Student: The target is a cystatin domain-containing protein from Boreoeutheria: MSSPQRRKALPWALSLLLMGFQLLVTYARCSEEEMGGNNKLVQDPMFLATVEFALNAFNVQSKEEHAYRLLRVLSSWIQQWRGKMVFSMNLQLPQTVCRKFEDDIENCPFQESPELNNTFSCFFTVETMPWKTYFGLLNKTCSEGLS

The starting design is an 82-residue minibinder: MSRRFMRKVLLKMTEYLIKVLKKKLKEMEEAGDDDDKIEEVREAIEQKKSLEDELKNNPDADLEEILRSLKEVNAKIIKVLQ

Backbone model:
Amino acid sequence: MSSPQRRKALPWALSLLLMGFQLLVTYARCSEEEMGGNNKLVQDPMFLATVEFALNAFNVQSKEEHAYRLLRVLSSWIQQWRGKMVFSMNLQLPQTVCRKFEDDIENCPFQESPELNNTFSCFFTVETMPWKTYFGLLNKTCSEGLS
Amino acid sequence: MSRRFMRKVLLKMTEYLIKVLKKKLKEMEEAGDDDDKIEEVREAIEQKKSLEDELKNNPDADLEEILRSLKEVNAKIIKVLQ
């Protein structure tokens, strides 16, 4: 009957299989997210926090009189390092009827008038270190008029 | 920075960190880690839950004080988990 050595080899082999599985899951997650349309990421509280940060940056930096808010996440992905997360996102931001910096932008109706409606499509890259309560805007590139 | 924006960001980040700590706590308990470290992680989770509840339920919460408290809890627990 095989000794404890065979049992030790089995836990070691299982450990190697789990490490390979983890690498595969990480690769698949990155590939899927880089190709866009990751519903799992849009439910992640940390991603949603970076979306809020990006929206605030857009409205603060905007020359527009009215506020813009999120209609749709067109694509998103994440890259992680020790203690740092970098979220990339393409957001569709139509104009609302509210002015910038009103208290309840998230419930503000979208502008429906054809003469006044406008939409930005913006690419954001946001870094965050959640344990340090830190956010940084690495990239913001917006195109006007793409709906 | 608007107060509503800051509150939403702090709330979502706190939710995330509580999830991370709960996962870590379960791993420590299953591994039979140091009882003092396990208790410090439990305390950090409870402190963050208390701050989360204040963010959710107190429209007049002092957000700068909550931010300072979250940073203090974070700094302490990072040392425990190193």

Where do they meet?

Tutor: Binder helix 1 runs from the target's acidic Glu52 and Glu106, across Phe135 and Met46, to Trp131, which binder helix 3 also touches. All structures and binding changes here are computed, with no confirming measurement.

Student: Binder Lys12 lies against target Pro45, Leu48 and Ala49, and binder Met13 against Met46, Pro130, Thr133 and Phe135. Is binding predicted to be better with p.Lys12Gly + p.Met13Ile?

Tutor: Yes, better, so this becomes the template, the design we build on. Gly12 only grazes the target, while Ile13 keeps all its position's partners except Pro130. Isoleucine may suit this nonpolar patch, but neither mutation can be credited alone.

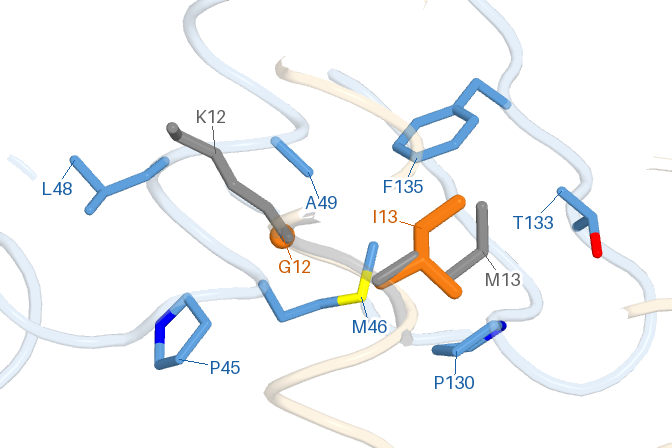
p.Lys12Gly + p.Met13Ile near target Pro45, Met46 and Phe135, with old side chains gray, new ones orange and target residues blue. Here and below, any dashes link polar atoms that lie close in one sampled model; the text goes by what most predictions agree on, which may be fewer bonds.

Student: Binder Phe5 touches target Glu52, Leu55 and Asn56, and binder Lys8 pairs with Glu52 and Glu106. Would p.Phe5Gly + p.Lys8Arg make the complex more or less stable?

Tutor: About equally stable, as modelled, so the template stays. Gly5 hardly reaches Glu52, while Arg8 keeps both salt bridges and adds packing against Glu106, possibly compensating.

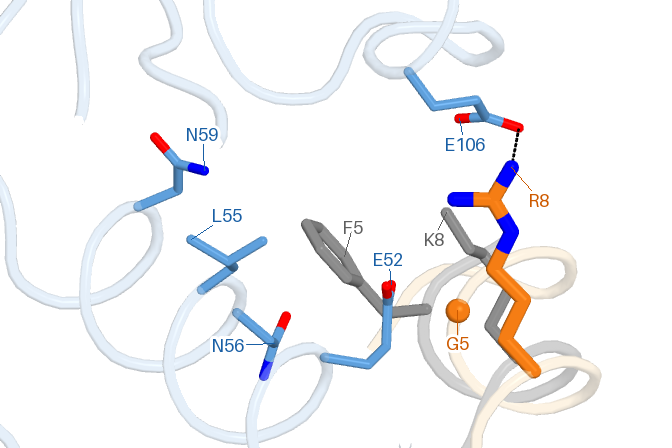
p.Phe5Gly + p.Lys8Arg near target Glu52, Asn56 and Glu106.

Student: Binder Leu17 rests on target Pro130 and Trp131. Does the p.Leu17Gln mutant show enhanced affinity?

Tutor: No, predicted affinity is greatly diminished. Gln17 hydrogen-bonds to Pro130's backbone and still meets Trp131, but binder Ile77 and Ile78 lose that ring. A polar amide probably disrupts the hydrophobic cluster.

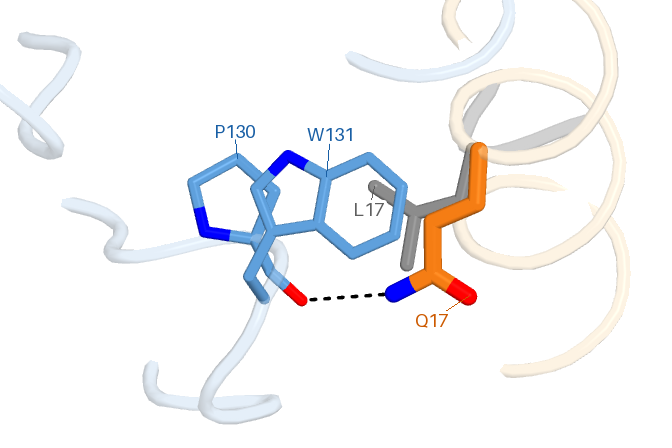
p.Leu17Gln beside target Pro130 and Trp131.

Student: Binder Lys8 bridges both target glutamates, and binder Val9 touches Glu52 and Phe135. Does p.Lys8Ala + p.Val9Tyr leave affinity intact?

Tutor: No, computed affinity drops sharply. Ala8 forms no salt bridges, Tyr9 hydrogen-bonds to target Thr133's backbone, and the binder shifts. Lost charge or added bulk could be responsible.

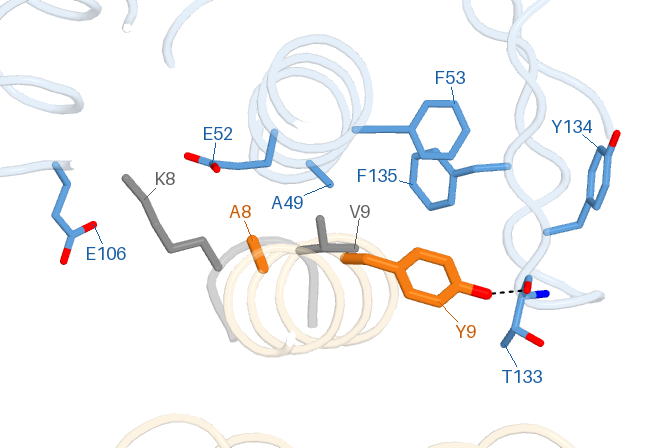
p.Lys8Ala + p.Val9Tyr near target Glu52, Thr133 and Phe135.

Student: Binder Phe5 sits against target Glu52, Leu55 and Asn56. Good or bad for binding: p.Phe5Tyr?

Tutor: Good, by prediction, and this mutant becomes the template. Tyr5 keeps those contacts and hydrogen-bonds to target Asn59. The hydroxyl likely adds a polar anchor without sacrificing ring packing.

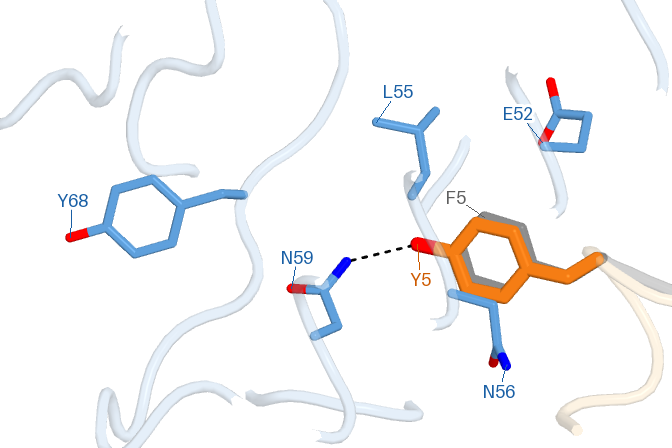
p.Phe5Tyr near target Glu52, Leu55, Asn56 and Asn59.

Student: Binder Glu15 touches target Pro45. Does the design bind better with p.Glu15Leu?

Tutor: No, predicted binding is about the same. Leu15 also touches Pro45, suggesting this contact needs no charge.

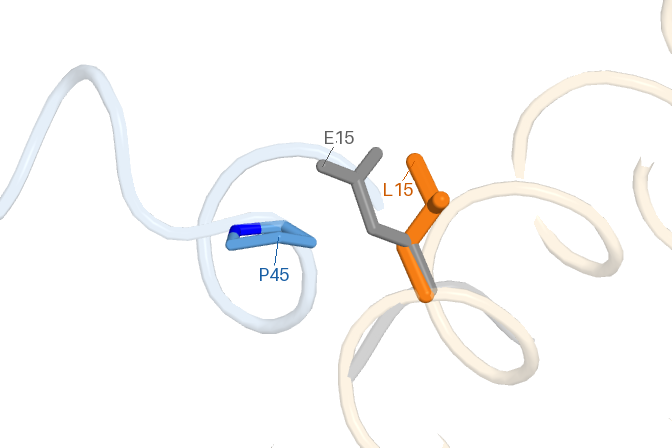
p.Glu15Leu beside target Pro45.

Student: Ile77, in binder helix 3, contacts target Trp131. With p.Ile77Phe, would the complex be more or less stable?

Tutor: Less stable, in the model. Phe77 makes no lasting target contact, perhaps because its rigid ring cannot fit beside Trp131.

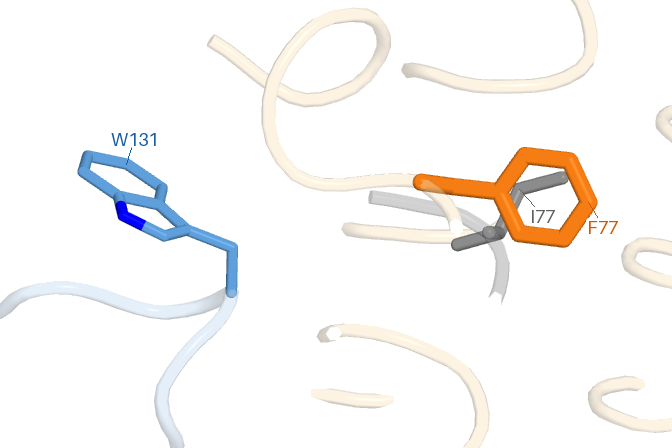
p.Ile77Phe beside target Trp131.

Student: Met1, at the binder's tip, touches target Phe53 and Asn56. Does p.Met1Asn enhance affinity over the template?

Tutor: No, expected affinity is diminished. Asn1 moves to target Phe101, and binder Tyr5 loses its Asn59 hydrogen bond. Methionine's nonpolar chain may help seat this end.

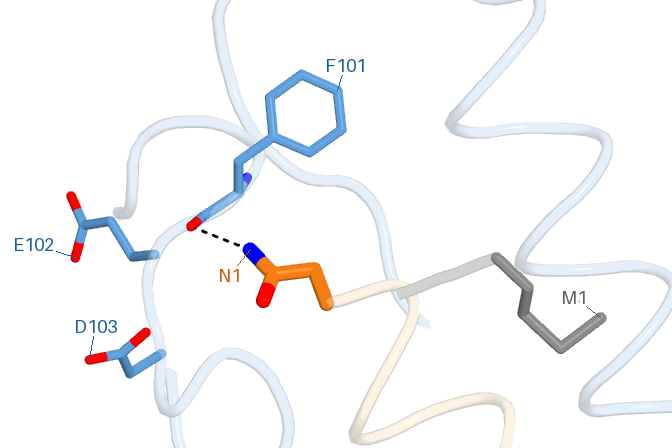
p.Met1Asn near target Phe101, with the old binder overlaid on the new pose.

Student: Binder Lys8 pairs with target Glu106, and binder Leu17 meets Pro130 and Trp131. Does affinity survive p.Lys8Phe + p.Leu17Ala intact?

Tutor: No, predicted affinity drops steeply. The binder cannot be placed reliably, so its contacts are unknown. Losing both a charge and hydrophobic bulk may undermine two regions at once.

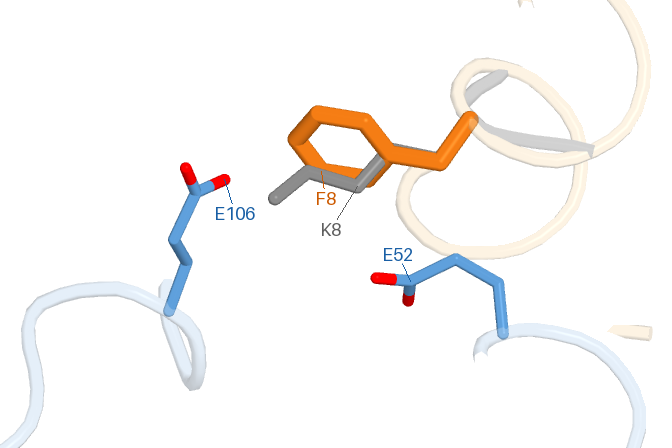
p.Lys8Phe near target Glu52 and Glu106, with the mutant overlaid on the earlier pose.

Student: Binder Lys8 touches both target glutamates but now bridges only Glu106. Is p.Lys8Arg alone good or bad for binding?

Tutor: Neither, as computed. Arg8 bridges both, yet either positive side chain seems sufficient.

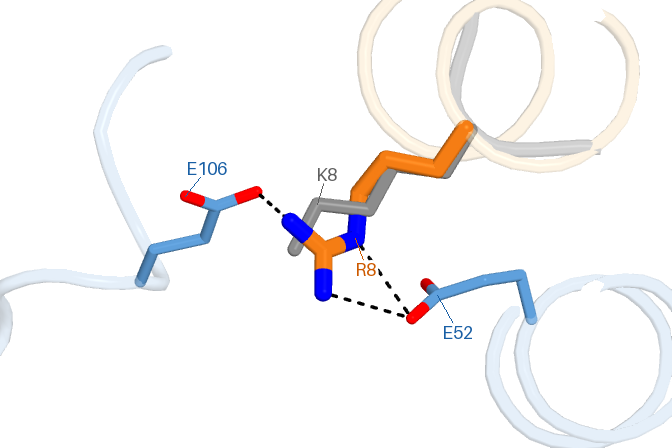
p.Lys8Arg near target Glu52 and Glu106, with the old binder overlaid on the new pose.

Student: Binder Glu15 meets target Pro45, while Leu70 in binder helix 3 has no consistent partner. Is binding better with p.Glu15Asp + p.Leu70Phe?

Tutor: No, it is predicted to be worse. Asp15 keeps Pro45, binder Lys19 loses it, and Phe70 just brushes target Thr133. These contacts don't reveal which mutation hurts.

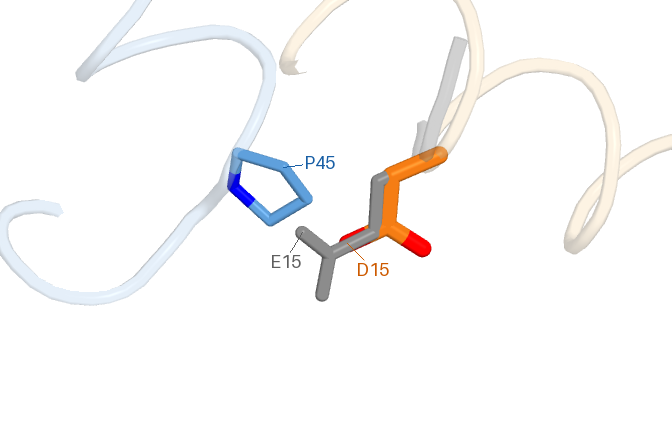
p.Glu15Asp beside target Pro45.

Student: Back to binder Ile77, against target Trp131. Would p.Ile77Val give a more or less stable complex?

Tutor: About equally stable, by prediction. Val77 retains Trp131, and binder Leu81 joins in, so a smaller branched side chain apparently suffices.

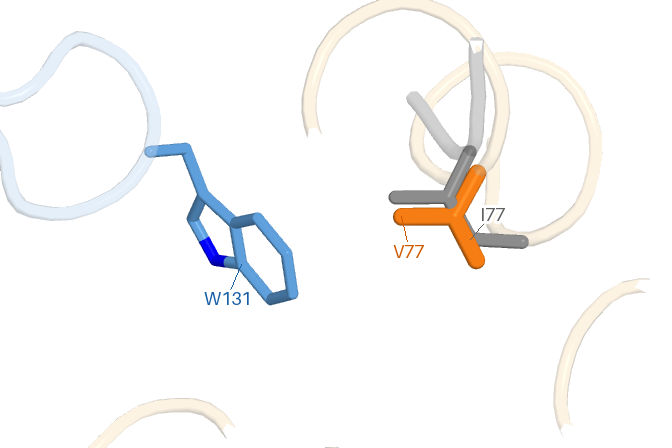
p.Ile77Val beside target Trp131.

Student: Binder Tyr5 contacts target Glu52, Leu55, Asn56 and Asn59. Does p.Tyr5Leu preserve affinity?

Tutor: No, modelled affinity falls sharply. Leu5 loses Leu55 and the Asn59 hydrogen bond, and binder Met1 and Val9 shed contacts too. Lost polar reach may contribute, though the size of the drop is hard to explain given the earlier glycine mutant.

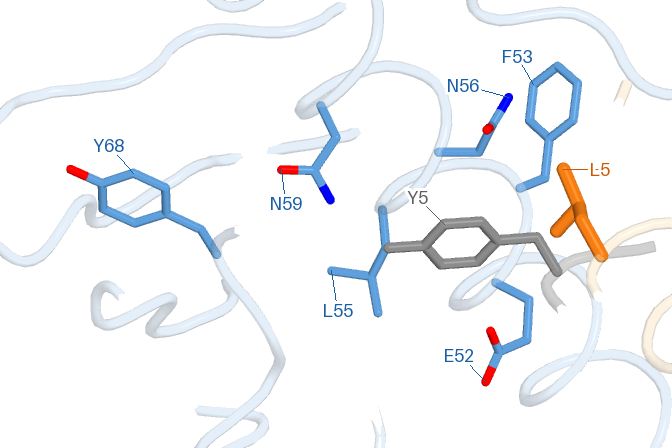
p.Tyr5Leu near target Glu52, Leu55 and Asn59.

Student: Binder Leu17 covers target Pro130 and Trp131, while binder Leu70 lacks a regular contact. Does p.Leu17Tyr + p.Leu70Val show enhanced affinity?

Tutor: No, computed affinity is much diminished. Tyr17 loses Pro130, Val70 skims target Thr133, and the binder repositions. Tyrosine may be too bulky here, although its effect isn't isolated.

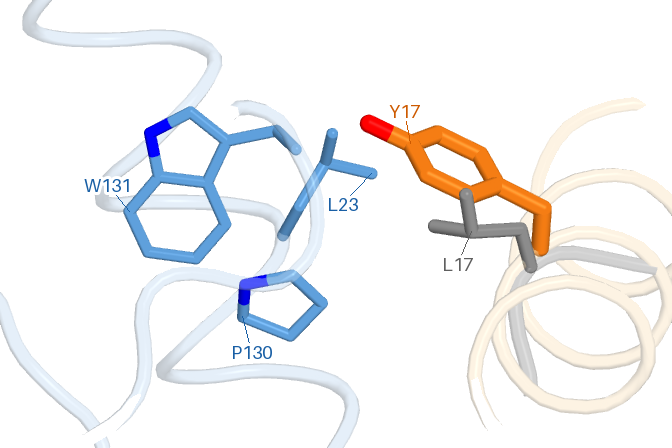
p.Leu17Tyr near target Pro130 and Trp131, with the old binder overlaid on the new pose.

Student: Binder Leu17 and Val20 both touch target Trp131. Good or bad for binding: p.Leu17Phe + p.Val20Lys?

Tutor: Very bad, in the prediction. Phe17 keeps target Pro130 and Trp131, but Lys20 and binder Leu21 come away from the tryptophan. Either bulk or charge could disturb the cluster.

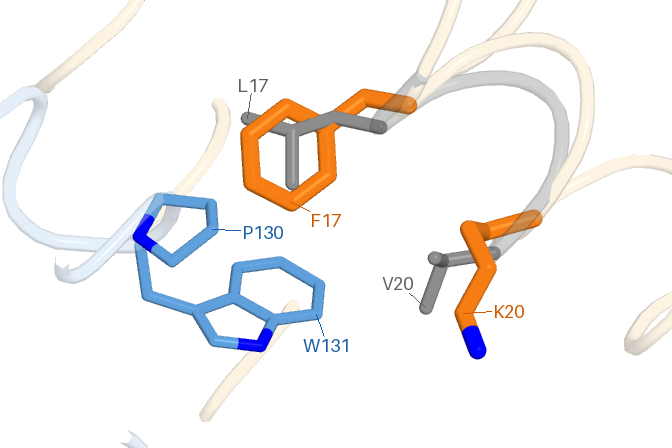
p.Leu17Phe + p.Val20Lys beside target Pro130 and Trp131.

Student: Binder Tyr5 lies along the target helix, hydrogen-bonded to Asn59. Does p.Tyr5Arg bind better?

Tutor: No, about the same, as modelled. The binder shifts, and Arg5 keeps the packing while trading that bond for salt bridges to target Glu52 and Glu106, plausibly an even exchange.

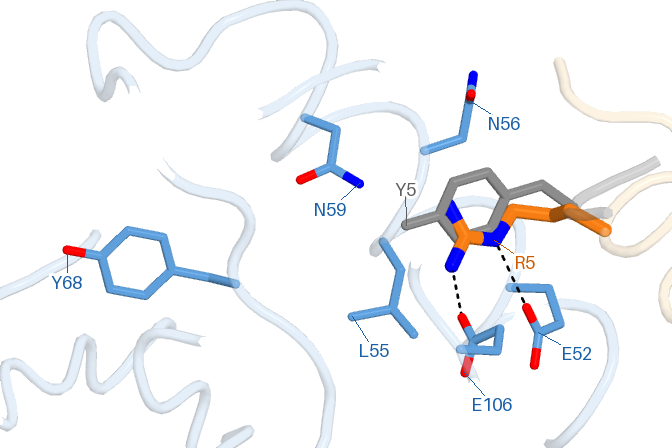
p.Tyr5Arg near target Glu52, Asn59 and Glu106.

Student: Binder Leu21 and Ile78 both contact target Trp131. Would p.Leu21Ala + p.Ile78Leu leave the complex more or less stable?

Tutor: Less stable, as computed. Leu78 keeps Trp131, but Ala21 falls short of it. That lost packing is a plausible cause, though neither mutation appears alone.

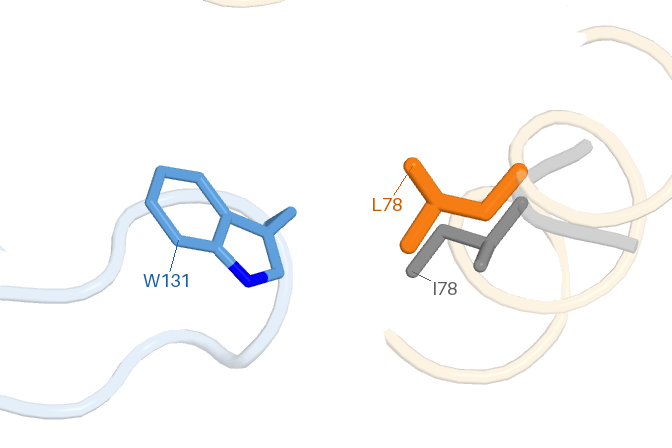
p.Ile78Leu beside target Trp131.

Student: Binder Lys19 leans on target Pro45. Is affinity enhanced with p.Lys19Arg?

Tutor: No, predicted affinity is comparable. Arg19 offers the same contact and charge, so probably little changes.

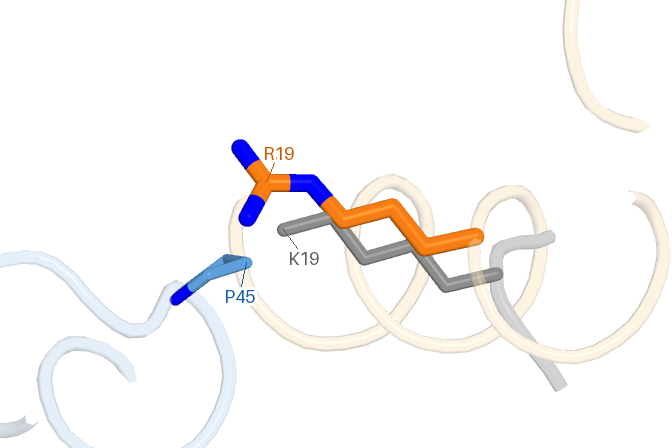
p.Lys19Arg beside target Pro45.

Student: Binder Gly12 grazes target Pro45, Met46 and Ala49. Does p.Gly12His leave affinity intact?

Tutor: Yes, it is expected to stay intact. His12 settles against target Leu48 and Ala49, suggesting this position need not be tiny.

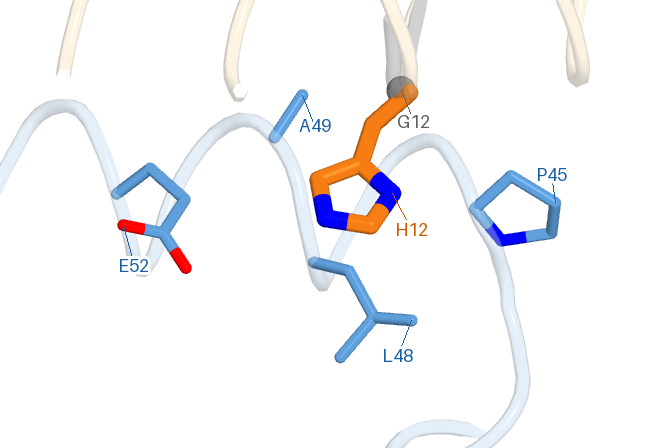
p.Gly12His near target Leu48 and Ala49, with the old binder overlaid on the new pose.

Student: Which design comes out best?

Tutor: The template carrying p.Phe5Tyr + p.Lys12Gly + p.Met13Ile, which has a confidently modelled interface and is predicted to bind far better than the start: MSRRYMRKVLLGITEYLIKVLKKKLKEMEEAGDDDDKIEEVREAIEQKKSLEDELKNNPDADLEEILRSLKEVNAKIIKVLQ

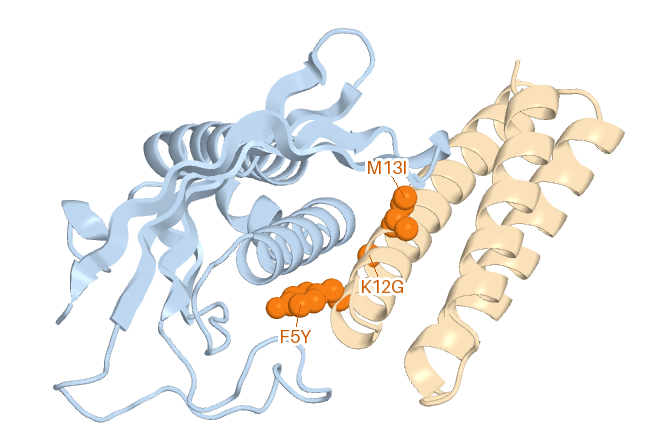
The final complex, with target pale blue, binder pale orange and side chains that differ from the start as orange spheres.

Student: What does this target want from a binder?

Tutor: The predictions favor aliphatic side chains around target Trp131, supplied by binder Leu17, Val20, Leu21, Ile78 and either isoleucine or valine at 77. In the middle, the favored design places binder Val9 and Ile13 against target Phe135.

Toward the acidic end, they favor binder Met1, lysine or arginine at 8, and a long side chain with a polar tip at 5: tyrosine reaching target Asn59, or arginine reaching the glutamates. Binder positions 12, 15 and 19 tolerate some variation.

They argue against asparagine at 1, leucine at 5, phenylalanine at 77 and replacing Leu17, though only glutamine isolates that last effect. Mutants that remove the charge at 8, add one at 20 or shorten 21 also fare poorly, each alongside another mutation. A new hydrogen bond appears worthwhile when the surrounding packing survives.